The target is an anti-sigma factor antagonist from Actinomadura, or possibly one domain of it: MTTPSGAESVNPPPADGRPRLHWPPHPLLTLTLSQHGHWHILALDGELDMASATDLLAALEHAWATLEPPYVALDLAALSFCDSSGLNALLHGWKRAASLRGELILLRPHPRITAMLRLSGLDQRLTIAPHPAEPPAEPPAEPPG

The starting binder is an antibody Fv: VH: QVQLVQSGAEVKKPGSSVKVSCKASGGSISNYAVSWVRQAPGQGLEWMGWIIPISGSANYAQKFQGRVIITADESSNTAYMELNSLKSEDTAVYYCAKLGGRITKDTFTFGNRYFDIWGQGTMVTVSS VL: DIVLTQTPLSLPVSLGDQASISCRSSQSLQSSSGYNFLHWYLQKPGQSPKLLIYKASDRASGVPDRFSGSGSGTDFTLKISRVEAEDLGVYFCSQDLQIDSITFGAGTKLELK

The site spans a helical stretch of the target from Ala51 to Thr66, a strand from Leu29 to Leu33, and loop residues including Leu28, Asp49, Met50 and Phe81. Binder residues carry the prefix H: or L: for the heavy or light chain, while target residues have none. Numbering runs sequentially along each chain rather than following an antibody scheme.

All structures and binding outcomes here are computed, and none is measured. Each candidate makes one swap in the template, the best design so far, and is compared with it.

What happens when L:glutamine 98 is changed to isoleucine? This CDR-L3 glutamine hydrogen bonds to the backbone of Met50 and rests against Met50 and Thr54.

Prediction: The swap is expected to reduce affinity sharply and is dropped. No reliable bound arrangement emerges. Isoleucine's side chain cannot hydrogen bond, so losing the link to Met50 is a likely cause.

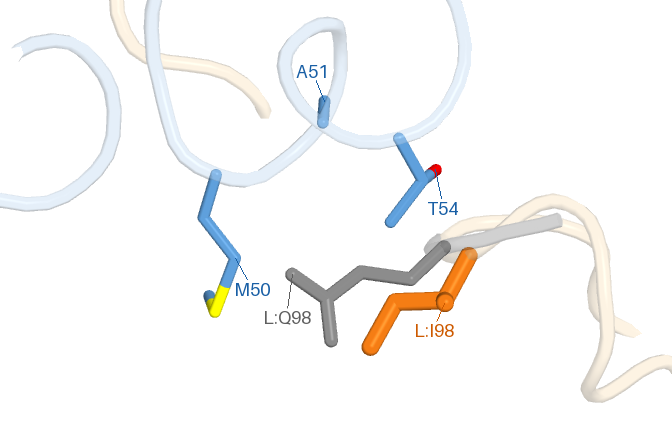
L:Gln98 to isoleucine near Met50, Ala51 and Thr54, with the old side chain gray, the new one orange and target residues blue. Dashes in these pictures mark polar contacts in a single prediction; the description keeps to bonds found in a majority of the models.

How does H:glycine 100 to alanine fare? The glycine lies in CDR-H3 and has no lasting contact with the target.

Prediction: This candidate badly underperforms in silico, with no dependable placement on the target, and the glycine stays. Contacts do not explain the result. The loop may need a backbone shape or a tight fit that only glycine allows.

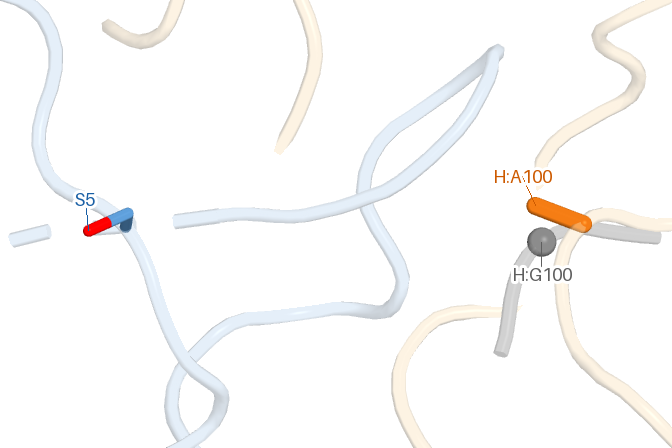
H:Gly100 to alanine, shown with the target's Ser5.

What does L:aspartate 100 to threonine do? The aspartate, in CDR-L3, sits against Thr54.

Prediction: The candidate is predicted to bind more tightly and becomes the template. Threonine also sits against Thr54, so no new contact accounts for the gain. Removing a negative charge may help on a surface that already carries Asp49 and Asp55.

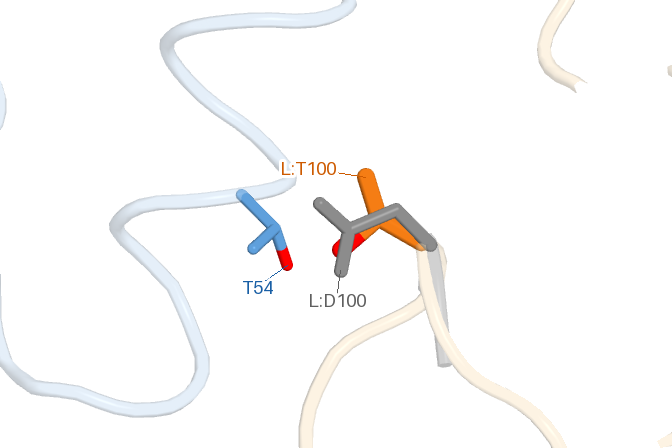
L:Asp100 to threonine beside Thr54.

What follows from changing L:leucine 97 to phenylalanine? In the current template, this CDR-L3 leucine only grazes Met50 and Ala51.

Prediction: The swap is predicted to be highly damaging, so leucine remains. The complex cannot be modelled with confidence. A rigid ring may fit differently from a branched chain, but such light contacts do not explain so large a loss.

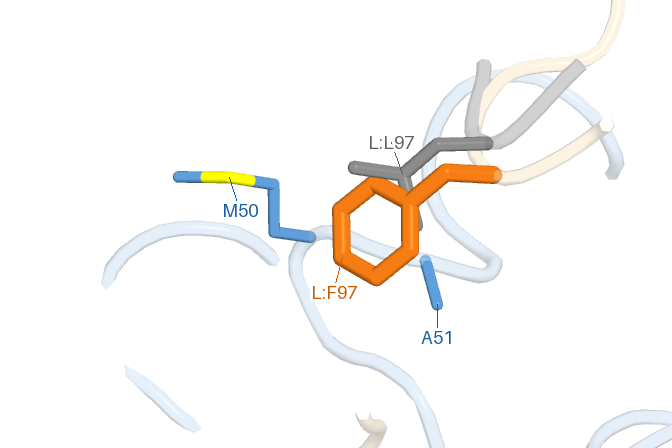
L:Leu97 to phenylalanine beside Met50 and Ala51.

What is the effect of L:glutamine 98 to aspartate? The glutamine still bonds to the Met50 backbone and lies against Met50 and Thr54.

Prediction: Much weaker binding is predicted, with no trustworthy docked structure, and the template stands. Aspartate is polar, but it is shorter, negatively charged and lacks a side-chain hydrogen bond donor. Together with the isoleucine result, this suggests that the position needs glutamine's reach and its amide.

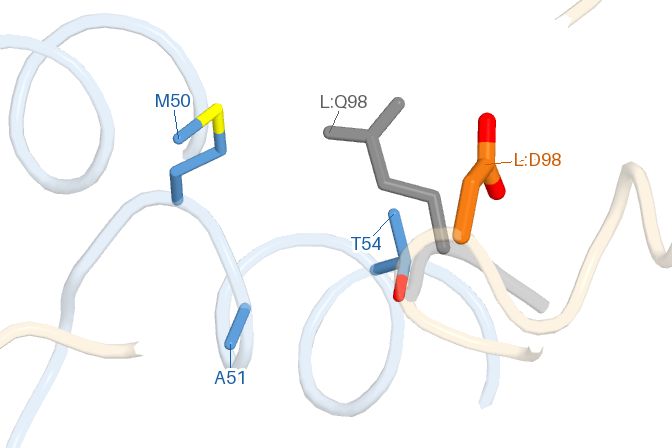
L:Gln98 to aspartate near Met50, Ala51 and Thr54.

How does the design respond to H:aspartate 106 to asparagine? The backbone of this CDR-H3 residue hydrogen bonds to the backbone of Leu33, on the target's strand.

Prediction: This swap is expected to enhance affinity, and it joins L:Thr100 in the template. Asparagine keeps the backbone pairing and adds a side-chain hydrogen bond to the Leu33 backbone, although L:Gln98 loses its packing against Met50. The new bond, the removal of a negative charge, or both could account for the gain.

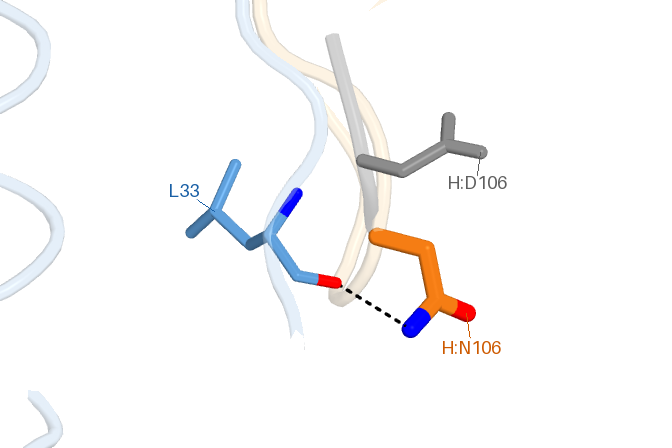
H:Asp106 to asparagine beside Leu33.

What comes of H:arginine 113 to leucine? This CDR-H3 arginine forms a salt bridge with Asp55 and a hydrogen bond to the backbone of Ala51.

Prediction: The candidate falls far below the template in silico and is set aside. Its position on the target is left uncertain. Leucine offers neither a charge nor a side-chain donor, which probably leaves Asp55 and the Ala51 backbone without their partner.

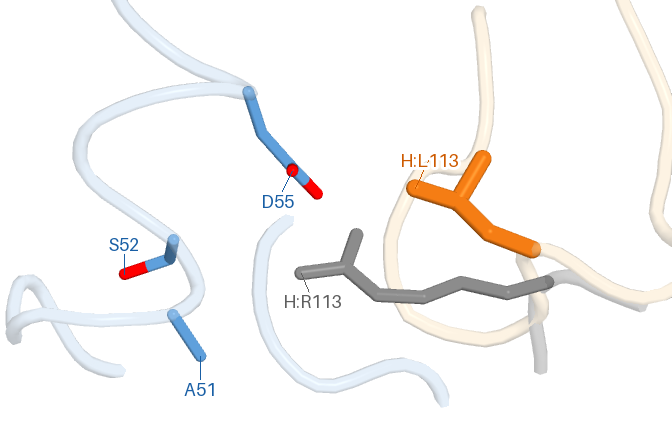
H:Arg113 to leucine, overlaid on the template's pose, near Ala51, Ser52 and Asp55.

How does H:phenylalanine 108 to isoleucine compare? This CDR-H3 residue pairs backbone to backbone with Leu31, and its ring nestles among Leu31, Ala58, Ala59 and His62, between strand and helix.

Prediction: The swap is predicted to be tolerated but brings no advantage, so phenylalanine stays. Isoleucine preserves the backbone bond and the contacts with Ala59 and His62, while giving up packing against Leu31 and Ala58. Elsewhere, L:Gln98 regains its packing against Met50. An aromatic ring appears not to be essential here.

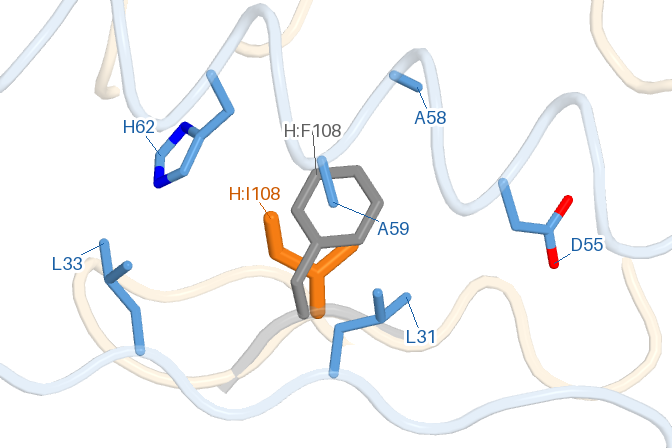
H:Phe108 to isoleucine among Leu31, Leu33, Asp55, Ala58, Ala59 and His62.

What happens with L:serine 33 to histidine? The serine, in CDR-L1, makes only glancing contact with Pro13, Glu47 and Asp49.

Prediction: Affinity is expected to stay about the same, and the template is unchanged. Histidine hydrogen bonds to Glu47 and leans against Glu47 and Phe81. In addition, L:Tyr35 meets His26, and L:Gln98 settles against Met50 again. The extra contacts bring no net benefit, perhaps because ordering a larger side chain and stripping water from Glu47 cost as much as is gained.

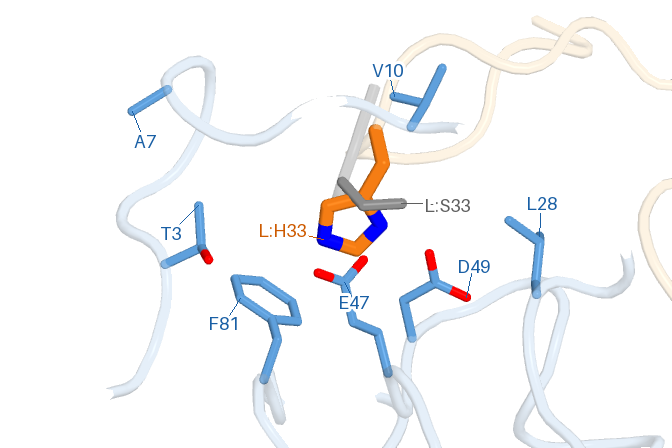
L:Ser33 to histidine, with target residues including Leu28, Glu47, Asp49 and Phe81.

What does L:leucine 97 to tryptophan do? In this template, the leucine is in close contact with Met50 and Ala51.

Prediction: The candidate is predicted to bind far more weakly and is not kept. No convincing complex forms in the model. Tryptophan's broad double ring may be hard to accommodate here, though without a reliable structure this remains a guess.

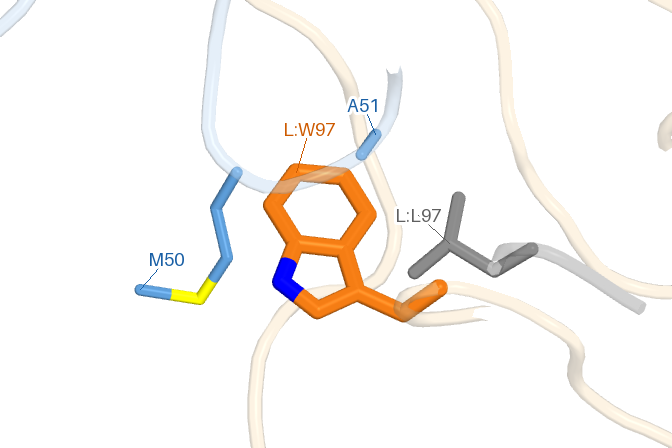
L:Leu97 to tryptophan beside Met50 and Ala51.

How does H:threonine 109 to serine fare? This CDR-H3 threonine hydrogen bonds to the backbone of Leu29 and rests on Thr30.

Prediction: The candidate performs on a par with the template in silico, and threonine is retained. Serine keeps the hydroxyl but lacks the methyl group, and it merely brushes Leu29 and Thr30. Since the hydrogen bond and packing fade at no clear cost, they seem to contribute little on their own.

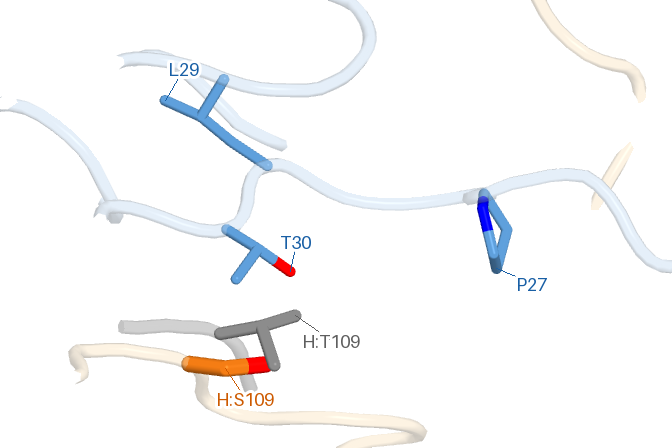
H:Thr109 to serine near Pro27, Leu29 and Thr30.

What is the effect of H:phenylalanine 108 to leucine? As before, the phenylalanine pairs with the Leu31 backbone and contacts Leu31, Ala58, Ala59 and His62.

Prediction: This swap is expected to reduce affinity, so it is dropped. Leucine keeps the same contacts as isoleucine, and L:Gln98 again gains packing against Met50. This time, however, neighbouring H:Thr109 loses its bond to Leu29 and its contact with Thr30. Those losses were tolerated with H:Ser109, so they are unlikely to be the whole cause. Leucine's different branching may seat the loop less well along the strand.

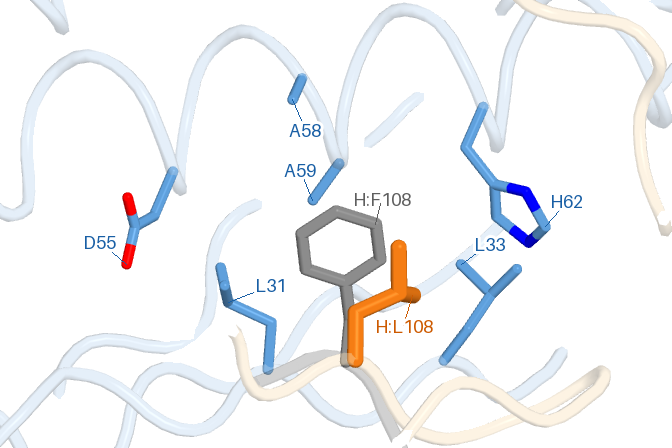
H:Phe108 to leucine among Leu31, Leu33, Asp55, Ala58, Ala59 and His62.

What follows from L:leucine 97 to asparagine? The leucine presents a nonpolar surface to Met50 and Ala51.

Prediction: A steep loss of affinity is expected, and leucine stays. The model finds no secure way to place the binder. Asparagine is close to leucine in size, but its polar amide is probably a poor match for these nonpolar neighbours.

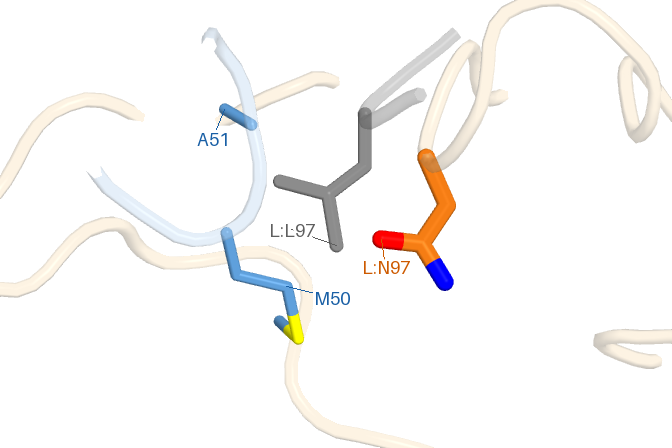
L:Leu97 to asparagine, overlaid on the template's pose, beside Met50 and Ala51.

And what of L:leucine 97 to tyrosine? The residue being replaced is the same leucine, lying against Met50 and Ala51.

Prediction: Tyrosine is predicted to be tolerated, roughly matching the template without replacing it. It maintains the packing against Met50 and Ala51. The phenylalanine and tryptophan results therefore cannot mean that the position excludes all rings. The contacts do not explain why tyrosine behaves so differently from phenylalanine, which lacks only its hydroxyl.

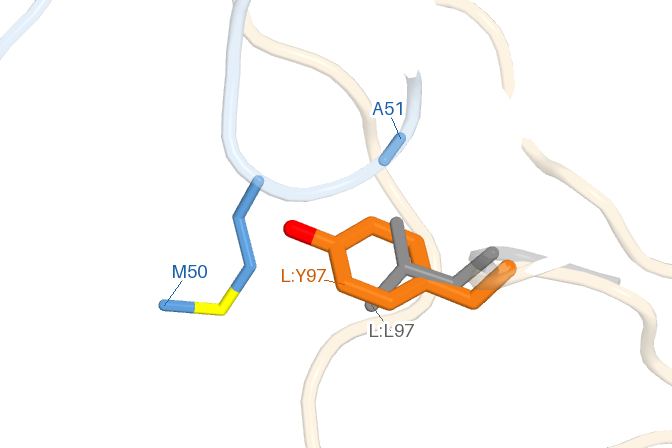
L:Leu97 to tyrosine beside Met50 and Ala51.

How does the design respond to H:asparagine 112 to serine? This CDR-H3 asparagine just skims Pro25 and His26.

Prediction: No appreciable change in affinity is expected, and the template carries on. Serine makes only faint contact, now with Leu28. Neither side chain engages the target firmly, which probably explains why the choice matters little.

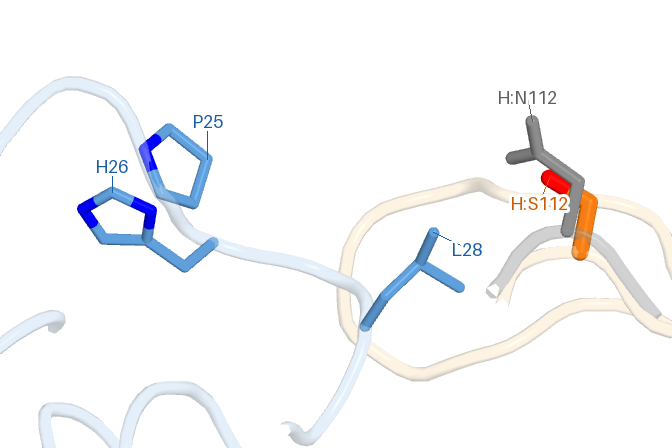
H:Asn112 to serine near Pro25, His26 and Leu28.

What comes of H:arginine 113 to asparagine? The arginine links to Asp55 by a salt bridge and to the Ala51 backbone by a hydrogen bond.

Prediction: The swap is predicted to be severely damaging and is not adopted. The bound structure is again unreliable. Asparagine can donate hydrogen bonds, but it is short and neutral. Taken with the leucine result, this points to a need for arginine's length, its positive charge, or both.

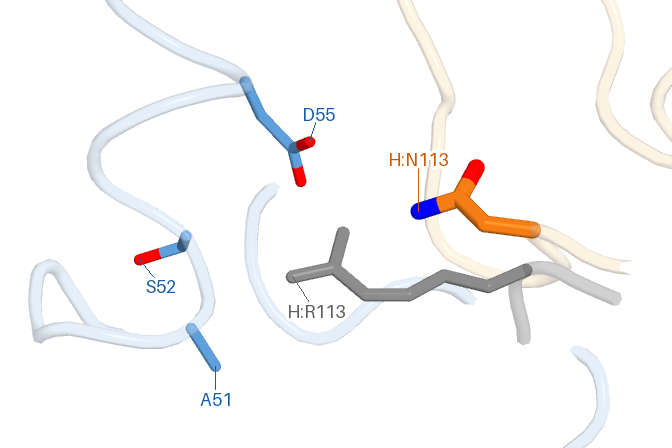
H:Arg113 to asparagine near Ala51, Ser52 and Asp55.

What happens when H:asparagine 106 is changed to arginine? The asparagine bonds to the Leu33 backbone through both its own backbone and its side chain.

Prediction: The candidate is predicted to bind about as tightly as the template, which keeps its asparagine. Arginine preserves the backbone pairing but not the side-chain bond. That bond thus seems dispensable, and the earlier gain here may owe more to removing aspartate's negative charge.

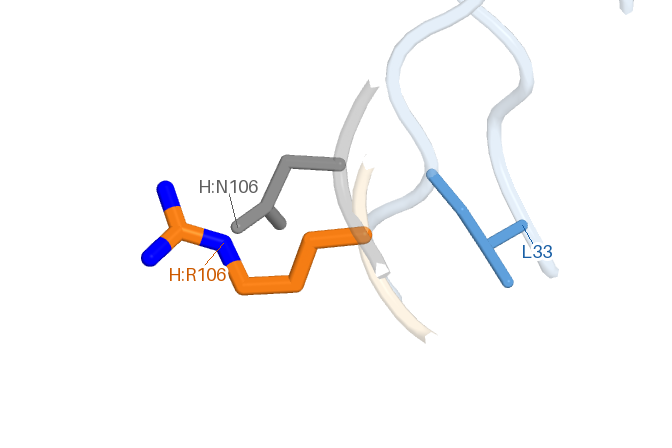
H:Asn106 to arginine beside Leu33.

The best design overall carries two swaps, L:aspartate 100 to threonine and H:aspartate 106 to asparagine. It outperforms the starting binder by a wide margin in silico, and its interface is modelled with confidence.

Its sequence is: VH: QVQLVQSGAEVKKPGSSVKVSCKASGGSISNYAVSWVRQAPGQGLEWMGWIIPISGSANYAQKFQGRVIITADESSNTAYMELNSLKSEDTAVYYCAKLGGRITKNTFTFGNRYFDIWGQGTMVTVSS VL: DIVLTQTPLSLPVSLGDQASISCRSSQSLQSSSGYNFLHWYLQKPGQSPKLLIYKASDRASGVPDRFSGSGSGTDFTLKISRVEAEDLGVYFCSQDLQITSITFGAGTKLELK

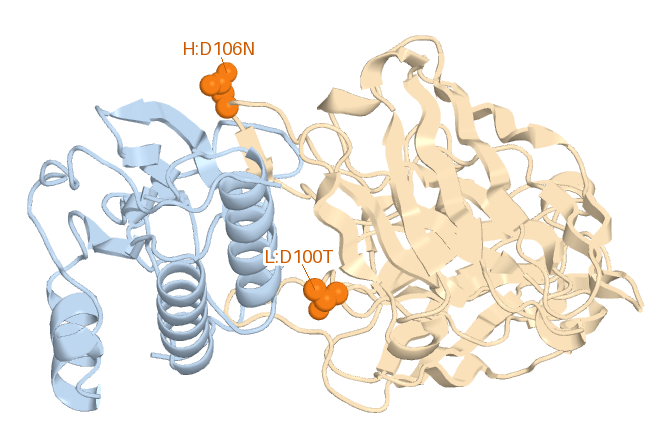
The whole final complex, with the target pale blue, the binder pale orange and the side chains that differ from the start as orange spheres.

For this target, the predictions favor a binder that holds both the strand and the helix. Along the strand, CDR-H3 pairs its backbone with Leu31 and Leu33, with asparagine or arginine at H:106 and phenylalanine or isoleucine at H:108. Near the start of the helix, they favor arginine at H:113 for Asp55 and Ala51, glutamine at L:98 for the Met50 backbone, threonine at L:100 against Thr54, and leucine or tyrosine at L:97 against Met50 and Ala51. H:100 is best left as glycine, even without a steady target contact.

Other modelled contacts, untested by swaps, come from H:Trp50, H:Ile52, H:Ser55, H:Phe110 and L:Ile99 along the helix, and from L:Ser32, L:Tyr35 and L:Phe37 around Asp49 and Leu28. The swaps tried at L:33, H:109 and H:112 make little predicted difference.

The predictions argue against aspartate at L:98, L:100 or H:106, isoleucine at L:98, and shorter neutral residues at H:113. They also disfavor leucine at H:108 and phenylalanine, tryptophan or asparagine at L:97. Overall, they favor shedding negative charge at the interface while preserving the polar links to Met50, Ala51 and Asp55.